# Antibody Fv recognition of a bacterial RidA family protein

The target is a bacterial RidA family protein with this sequence: MQSGAVYSDQAPAAVGPYSQARWAGDFLFVSGQIGLEPAKGQLVNGGVQFQAIQAMRNLAAILQAAGLGWTQVVKVTIFLANMVDFAVVNQAYASFFEEGAALPARVCVAVAGLPKGALVEIEAVACKG

The starting Fv, numbered sequentially along each chain, is: VH: QVQLQESGPGLVKPSETLSLTCTVSGFRISRLEVHWVRQAPGKGLEWLGVIRNDGLTYYNTPFTSRLTISVDTSKNQFSLKLSSVTAADTAVYYCAREGVSQGLHWGQGTLVTVSS VL: EIVLTQSPDFQSVTPKEKVTITCRASQSDEGFLHWYQQKPDQSPKLLIKHNIVLQSGIPSRFSGSGSGTDFTLTINSLEAEDAATYYCQQYFSYPWTFGQGTKLEIK

Backbone model:
């Protein structure tokens, strides 16, 4: 295993020059995830709601491979293809946190485009301590 | 914490309308989506339908002609009406909420028996 | 309509054993399903959302996995209190559907 790199076969494989996640000291930097089904690497059906759920499941798998969960996530960035999808994505995102949990810092922006024509991409930073 | 409690008559005659209410406490109902699910004695769970927070309803196919799900915000209640009941409609009826925390959270259920 | 078929319908199990319950979807629903536990004379209780998110207060011996059309609830070291009926439920499309249930009993 390369020093600091994290891999999970329960998330889409890296298909380019990046790791699924990397440690830097106590921080884990997780690559942005789109709604790809892990085995086939295709966007899930059902539109932005289900793409957001799948992106979050992909993040969860990578966190788990690092021995972490959502309580260790300190920063999230959400990229949207269209800002009209904010409410739907926010609801899917929120469903991965326990009620009353300390929530990560977050930014959400719309972008000109996402890989594979995805409607949402989510990246995370976690801290083990 | 949001609590749900089903209520209504325990006995309904065949061909009549089954009418139930789901009383919500501990939260504003305008933010809830309420599902109705039933379970015949000794059987599995059967989804009946939902009223979404925008007021739209969706019903399971066998019930589209007989089922009405509604909300009364002044009474803080959700309602289910099932017309033209038969013995096959005998079941425990549950209301279950879905809010920002997706996944169903269930009331206690109420048994409705359809019998002459 | 997506039909969910659980296996087994019934299993008699010994405490401390690993238990596996499967849920097979008639169409690929890509794991957009929840798992519920129902003890006798009780309402169903949400165990797992999105096939992988363990709910607060649920022991870590429970987990969900699977892909495509085949999904699995695992109880890693069964405890007597886990005797119950377990249901999968898909939320990918209306009408929502449940599996027929899997009843676990203690030997």
């Amino acid at each position: 295993m390369q020093s600091g790199a994290v891999y999970s076969d329960q998330a889409p494989a890296a298909v380019g020059p990046y790791s699924q996640a990397r440690w830097a000291g106590d921080f884990l930097f997780v690559s942005g995830q789109i709604g790809l089904e892990p085995a086939k690497g295709q966007l899930v059906n059902g539109g932005v709601q289900f793409q957001a759920i799948q992106a979050m499941r992909n993040l969860a798998a990578i966190l788990q491979a690092a021995g972490l969960g959502w309580t260790q996530v300190v920063k999230v960035t959400i990229f949207l293809a269209n800002m009209v999808d904010f409410a739907v994505v926010n609801q899917a995102y929120a469903s991965f946190f326990e009620e009353g949990a300390a929530l990560p810092a977050r930014v959400c922006v719309a972008v000109a485009g996402l890989p594979k024509g995805a409607l949402v991409e989510i990246e995370a930073v976690a801290c083990k301590g | 914490q949001v609590q749900l409690q089903e209520s209504g008559p325990g006995l309904v005659k065949p061909s009549e309308t089954l009418s139930l209410t789901c009383t919500v406490s501990g939260f504003r109902i305008s933010r809830l989506e309420v599902h109705w699910v039933r379970q015949a004695p000794g059987k599995g769970l059967e989804w009946l339908g939902v009223i979404r927070n925008d007021g739209l309803t969706y019903y399971n196919t066998p019930f589209t002609s007989r089922l009405t799900i509604s909300v009364d915000t002044s009474k803080n209640q959700f309602s289910l009406k099932l017309s033209s009941v038969t013995a096959a409609d005998t079941a425990v009826y549950y209301c279950a909420r879905e809010g920002v925390s997706q996944g169903l959270h269930w009331g206690q259920g109420t048994l409705v028996t359809v019998s002459s | 309509e997506i039909v969910l078929t659980q296996s087994p319908d019934f299993q008699s199990v010994t405490p401390k054993e690993k238990v596996t319950i499967t849920c097979r979807a008639s169409q690929s629903d890509e794991g957009f399903l929840h798992w519920y536990q129902q003890k006798p004379d009780q309402s169903p209780k949400l165990l797992i959302k999105h096939n992988i998110v363990l709910q607060s207060g649920i022991p870590s011996r429970f987990s969900g996995s699977g892909s495509g059309t085949d999904f699995t609830l695992t109880i890693n070291s069964l405890e007597a209190e886990d005797a119950a009926t377990y249901y999968c439920q898909q939320y990918f499309s209306y009408p929502w559907t449940f599996g027929q249930g899997t009843k676990l009993e203690i030997k």

All structures and binding effects described here come from computation, and none has been tested in an experiment.

## The light-chain loops facing target F50 and R57

The first candidate changes F to V at light position 32, where the phenyl ring lies against target V44, F50, I53 and R57. Computed binding falls far below that of the starting design, the incumbent. No reliable binding arrangement emerges, probably because valine is too small to span these four residues.

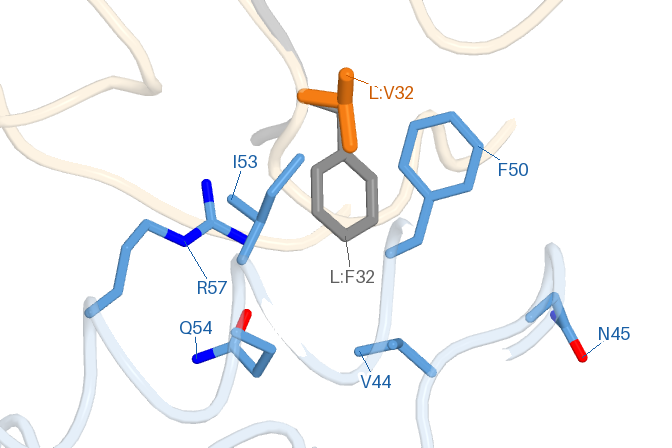
F to V at light position 32, overlaid on the incumbent's pose, with the old side chain gray, the new one orange, and target residues including V44, F50, I53 and R57 blue. These views use one predicted model apiece and draw its polar contacts as dashes; the discussion ignores those that don't recur across predictions.

Next door, light G31 hydrogen-bonds through its backbone to target R57. With G to S at this position, the Fv is expected to be a much weaker binder. Its placement on the target becomes uncertain. A side chain here may crowd the arginine or disfavor a backbone shape that glycine adopts easily.

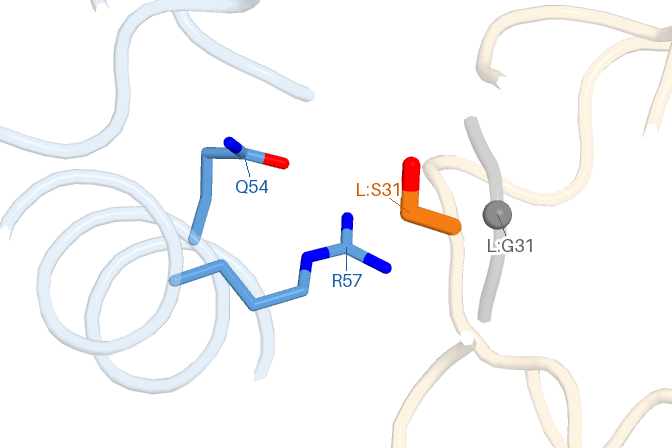
G to S at light position 31, overlaid on the incumbent's pose beside target Q54 and R57.

The mutation F to Y at light position 92 adds a hydroxyl to a ring that touches target N45, G46 and F50. Computed binding goes down sharply. The modeled complex is too uncertain to show why, although a hydroxyl can be costly to accommodate at a packed surface.

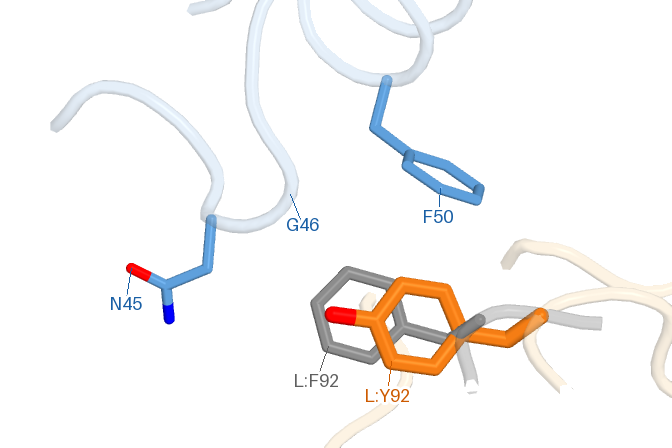
F to Y at light position 92, with target N45, G46 and F50.

Light E30 rests on target V44, hydrogen-bonds to the backbone of target N45, and uses its own backbone to bond with target R57. Changing E to V here lowers computed binding greatly. No dependable pose results, and a plausible cause is that short, branched valine cannot reach along the target loop.

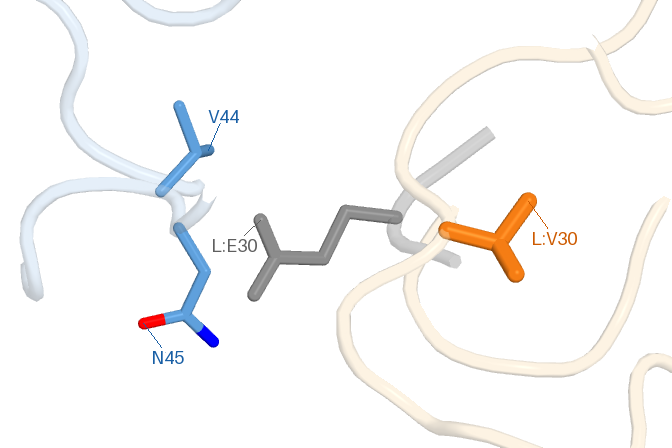
E to V at light position 30, overlaid on the incumbent's pose beside target V44 and N45.

Another candidate changes F to L at light position 32, replacing the ring that meets target V44, F50, I53 and R57. It is expected to be a far weaker binder. Its contacts cannot be assigned with confidence, but the loss suggests that hydrophobicity is insufficient without the broad, flat ring.

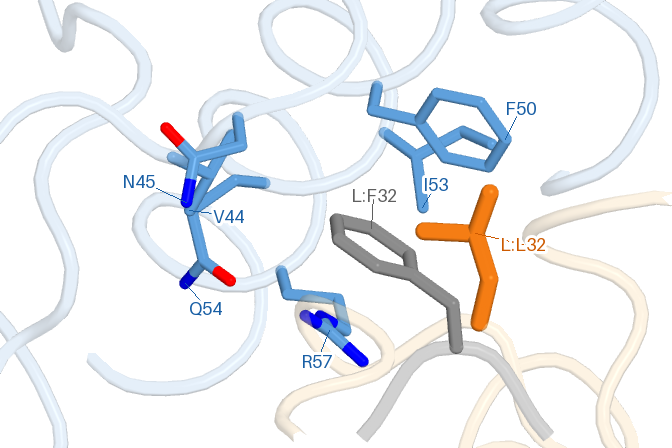
F to L at light position 32, overlaid on the incumbent's pose among target V44, F50, I53 and R57.

At light position 91, Y to F removes the hydroxyl from a ring lying against target F50 and I53. Computed binding drops steeply, leaving no trustworthy pose. Those packing contacts do not explain the loss, since phenylalanine keeps the ring.

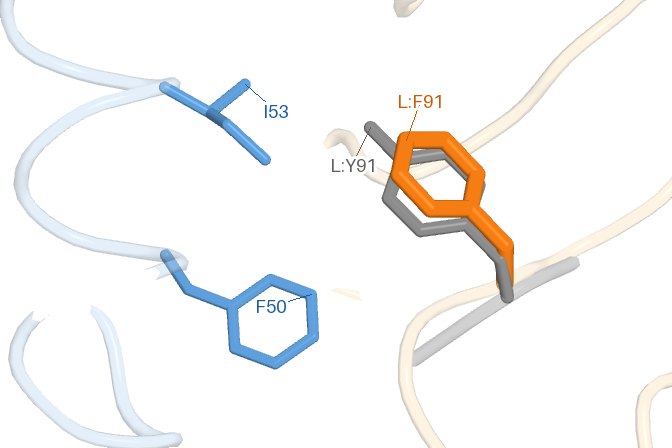
Y to F at light position 91, overlaid on the incumbent's pose beside target F50 and I53.

Light I52 leans on target R57, and the next mutation is I to Y at this position. The result is expected to be a much weaker binder. The Fv finds no well-defined placement, perhaps because the space beside the arginine suits the particular shape of isoleucine.

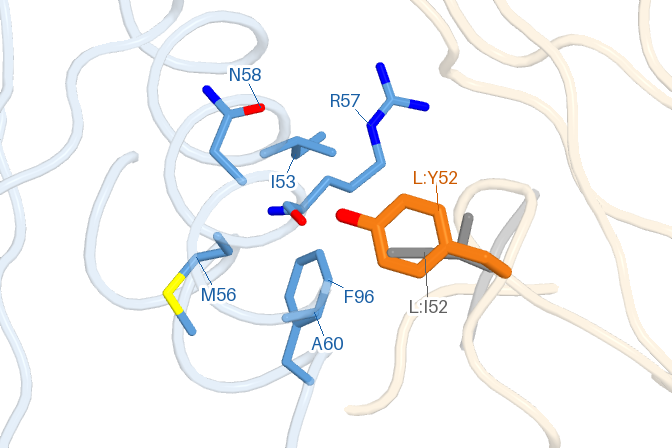
I to Y at light position 52, overlaid on the incumbent's pose near target I53, R57, A60 and F96.

## CDR-H3 and the target helices

In the heavy chain, Q to Y at position 102 replaces a glutamine that touches target S95. Computed binding goes up by a large margin, and this candidate becomes the incumbent.

The tyrosine lies against target Q49, I53 and Q91. Nearby, heavy V100 gains contact with target A94 and S95 and a hydrogen bond from its backbone to target Q91, while light S56 loses contact with target E98. The broad ring probably helps by bridging two helical stretches of the target and extending the patch that the light chain covers.

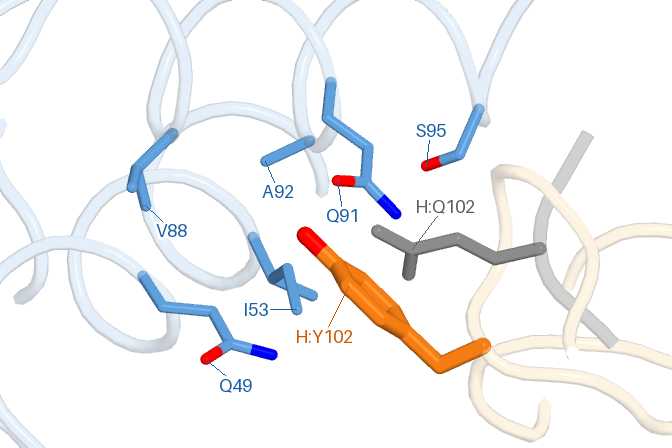
Q to Y at heavy position 102, with target Q49, I53, Q91, A92 and S95.

## The light chain from target R57 to the V44 loop

With heavy Y102 in place, I to L at light position 52 moves the branch point of the side chain that rests on target R57. Computed binding goes down heavily. There is no convincing pose to inspect, but because the two residues are isomers, shape seems to matter more than size.

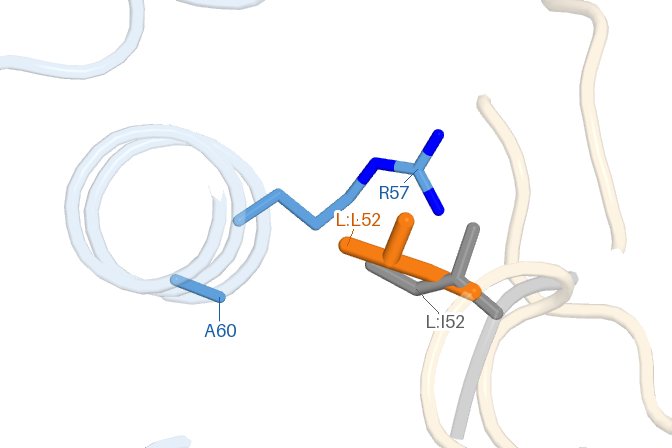
I to L at light position 52, with target R57 and A60.

In the incumbent, light E30 touches target V44 and keeps its backbone hydrogen bond to target R57. The mutation E to W at this position leaves computed binding about the same and is not carried forward. The indole preserves both interactions and also reaches target E37 and N45. The extra packing may only offset the cost of placing a largely nonpolar ring against polar residues.

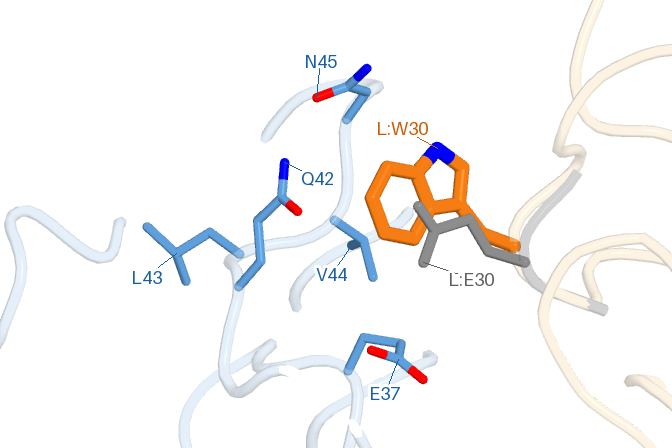
E to W at light position 30, with target E37, V44 and N45.

The same glutamate, with its contacts to target V44 and R57, is replaced in the mutation E to Y at light position 30. This candidate is expected to be a stronger binder and takes over as incumbent. Like tryptophan, tyrosine covers target E37, V44 and N45 and retains the backbone bond to R57, but it also hydrogen-bonds to N45. That polar link plausibly accounts for the difference between the two aromatics.

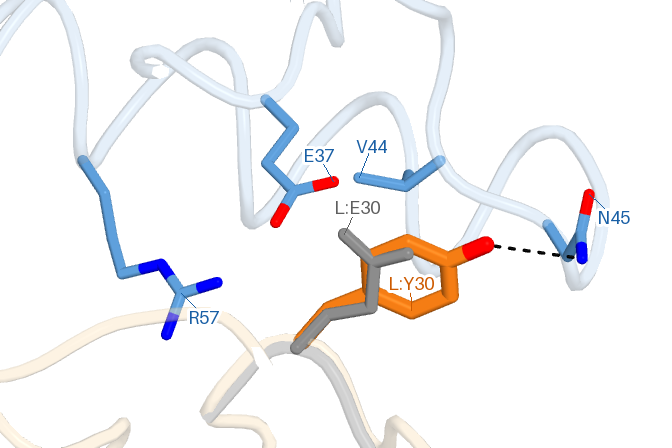
E to Y at light position 30, with target E37, V44, N45 and R57.

A change of I to Q at light position 52 puts a polar amide where isoleucine meets target R57. Computed binding is far lower, and the geometry of the complex is unresolved. Flexible glutamine presumably cannot supply the compact, beta-branched surface that isoleucine offers the arginine.

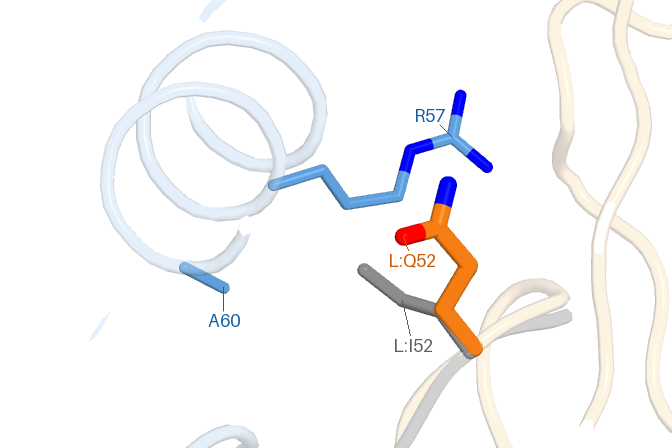
I to Q at light position 52, overlaid on the incumbent's pose beside target R57 and A60.

Light F92 now sits against target N45 and F50. A candidate with F to V at this position is expected to be a much weaker binder. Valine only grazes target F50, and neighboring light Y91 loses its contact with target I53. The ring therefore appears both to cover the target and to help position its neighbor.

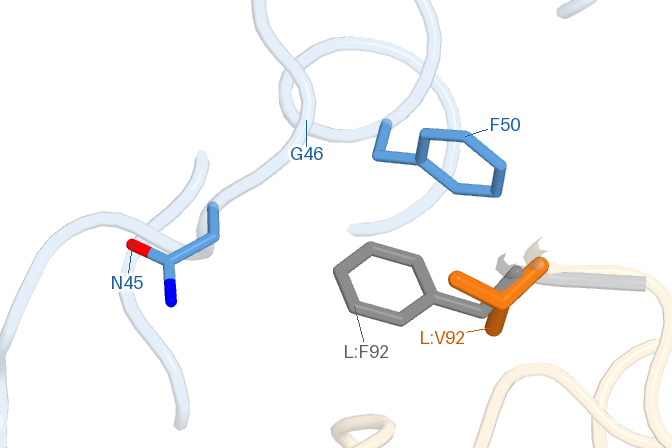
F to V at light position 92, with target N45, G46 and F50.

## CDR-H3 beside target Q91

At heavy position 99, G to R introduces a long, charged side chain where glycine makes only glancing contact with target Q91. Computed binding goes up, so the mutation joins heavy Y102 and light Y30 in the incumbent.

The arginine itself still only brushes target Q91. Heavy Y102 gains contact with target S95, while heavy V100 gives up its bond to target Q91 and its packing against A94 and S95. These exchanges do not clearly explain the gain, which may reflect an altered loop conformation.

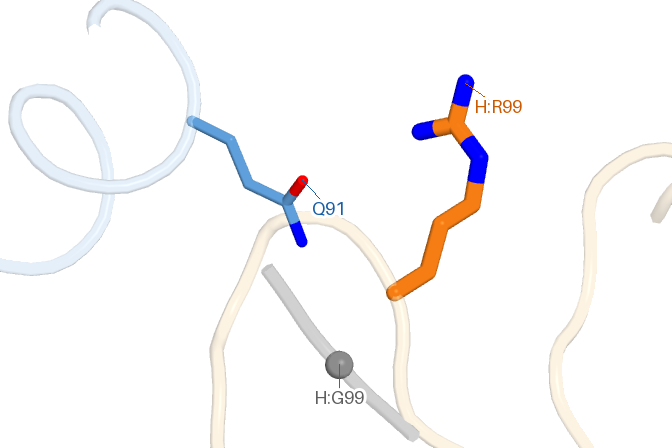
G to R at heavy position 99 beside target Q91, with the earlier binder overlaid on the new pose.

## CDR-L1 and CDR-L3 around the target F50 helix

The mutation F to Y at light position 32 adds a hydroxyl to the ring nestled among target V44, F50, I53 and R57. Computed binding falls sharply, with no credible pose. Taken with the valine and leucine results, this suggests a close-fitting site that needs the ring but cannot accept a polar tip.

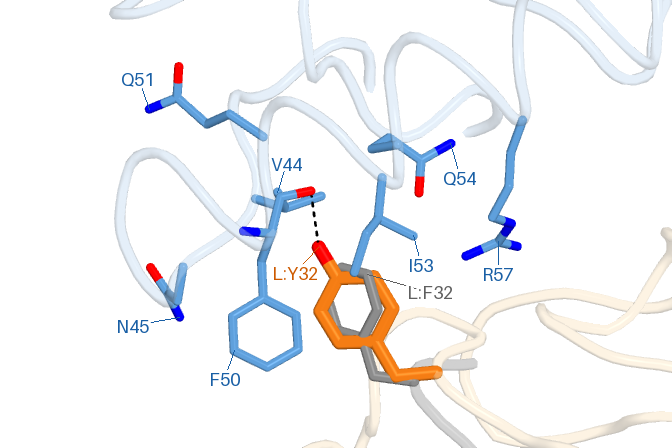
F to Y at light position 32, with target V44, F50, I53, Q54 and R57.

Changing G to R at light position 31 alters the residue whose backbone bonds to target R57. The expectation is a far weaker binder, and the Fv cannot be placed reliably. Repulsion between the arginines may contribute, but neutral serine also fares badly, which points to limited room or a need for glycine's backbone freedom.

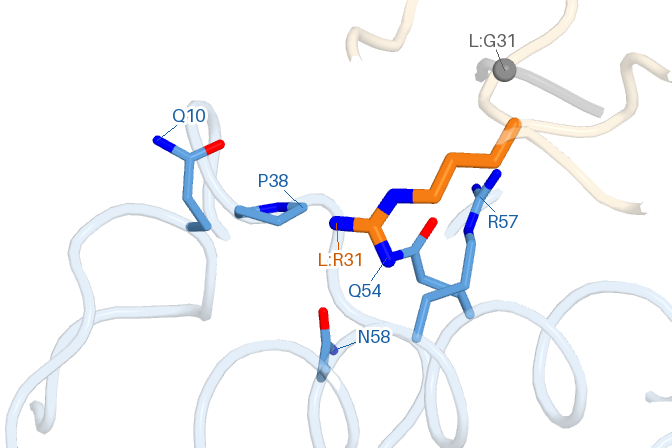
G to R at light position 31, overlaid on the incumbent's pose near target Q54, R57 and N58.

The mutation F to Y at light position 92 returns, this time in an incumbent whose ring touches target N45 and F50. Computed binding is essentially unchanged, and phenylalanine stays. Tyrosine keeps both contacts and adds a hydrogen bond to the backbone of target N45, which may just repay the cost of removing water from the hydroxyl. The same mutation carries a heavy penalty in the starting design, so better support elsewhere may be what makes it tolerable here.

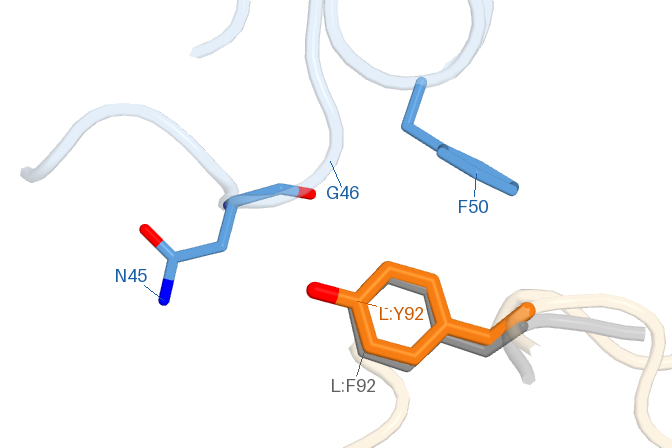
F to Y at light position 92, shown against target N45, G46 and F50.

## The interface as a whole

The highest-ranked design combines Q to Y at heavy position 102, E to Y at light position 30 and G to R at heavy position 99. It is expected to be a much stronger binder than the starting Fv, and its interface is predicted with confidence.

Its sequence is: VH: QVQLQESGPGLVKPSETLSLTCTVSGFRISRLEVHWVRQAPGKGLEWLGVIRNDGLTYYNTPFTSRLTISVDTSKNQFSLKLSSVTAADTAVYYCARERVSYGLHWGQGTLVTVSS VL: EIVLTQSPDFQSVTPKEKVTITCRASQSDYGFLHWYQQKPDQSPKLLIKHNIVLQSGIPSRFSGSGSGTDFTLTINSLEAEDAATYYCQQYFSYPWTFGQGTKLEIK

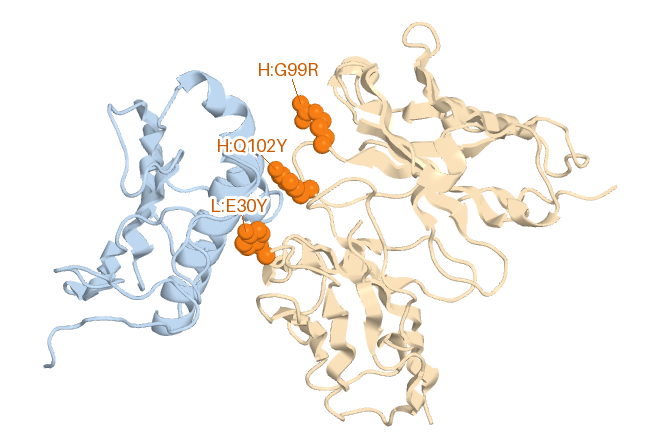
The whole final complex, with the target pale blue, the binder pale orange, and side chains that differ from the start as orange spheres.

The predictions favor an aromatic core over target F50 and I53, made of phenylalanine at light 32, tyrosine at light 91 and a ring at light 92, where phenylalanine is the safer choice. Around target R57 they favor glycine at light 31 and isoleucine at light 52. Light K49, H50 and V53 also engage the target near S95 and F96, although no candidate tests them.

On either side of this core, the predictions prefer tyrosines that both pack and hydrogen-bond. Light Y30 covers target E37, V44 and N45 and bonds to N45. Heavy Y102, in the final model, lies against target I53, A92 and S95 and bonds to Q49. Arginine is favored over glycine at heavy 99, possibly for an indirect reason.

The computed results argue against shrinking the core rings, adding a hydroxyl at light 32 or removing it at light 91, placing valine at light 30, giving light 31 a side chain, or replacing light I52, even with leucine.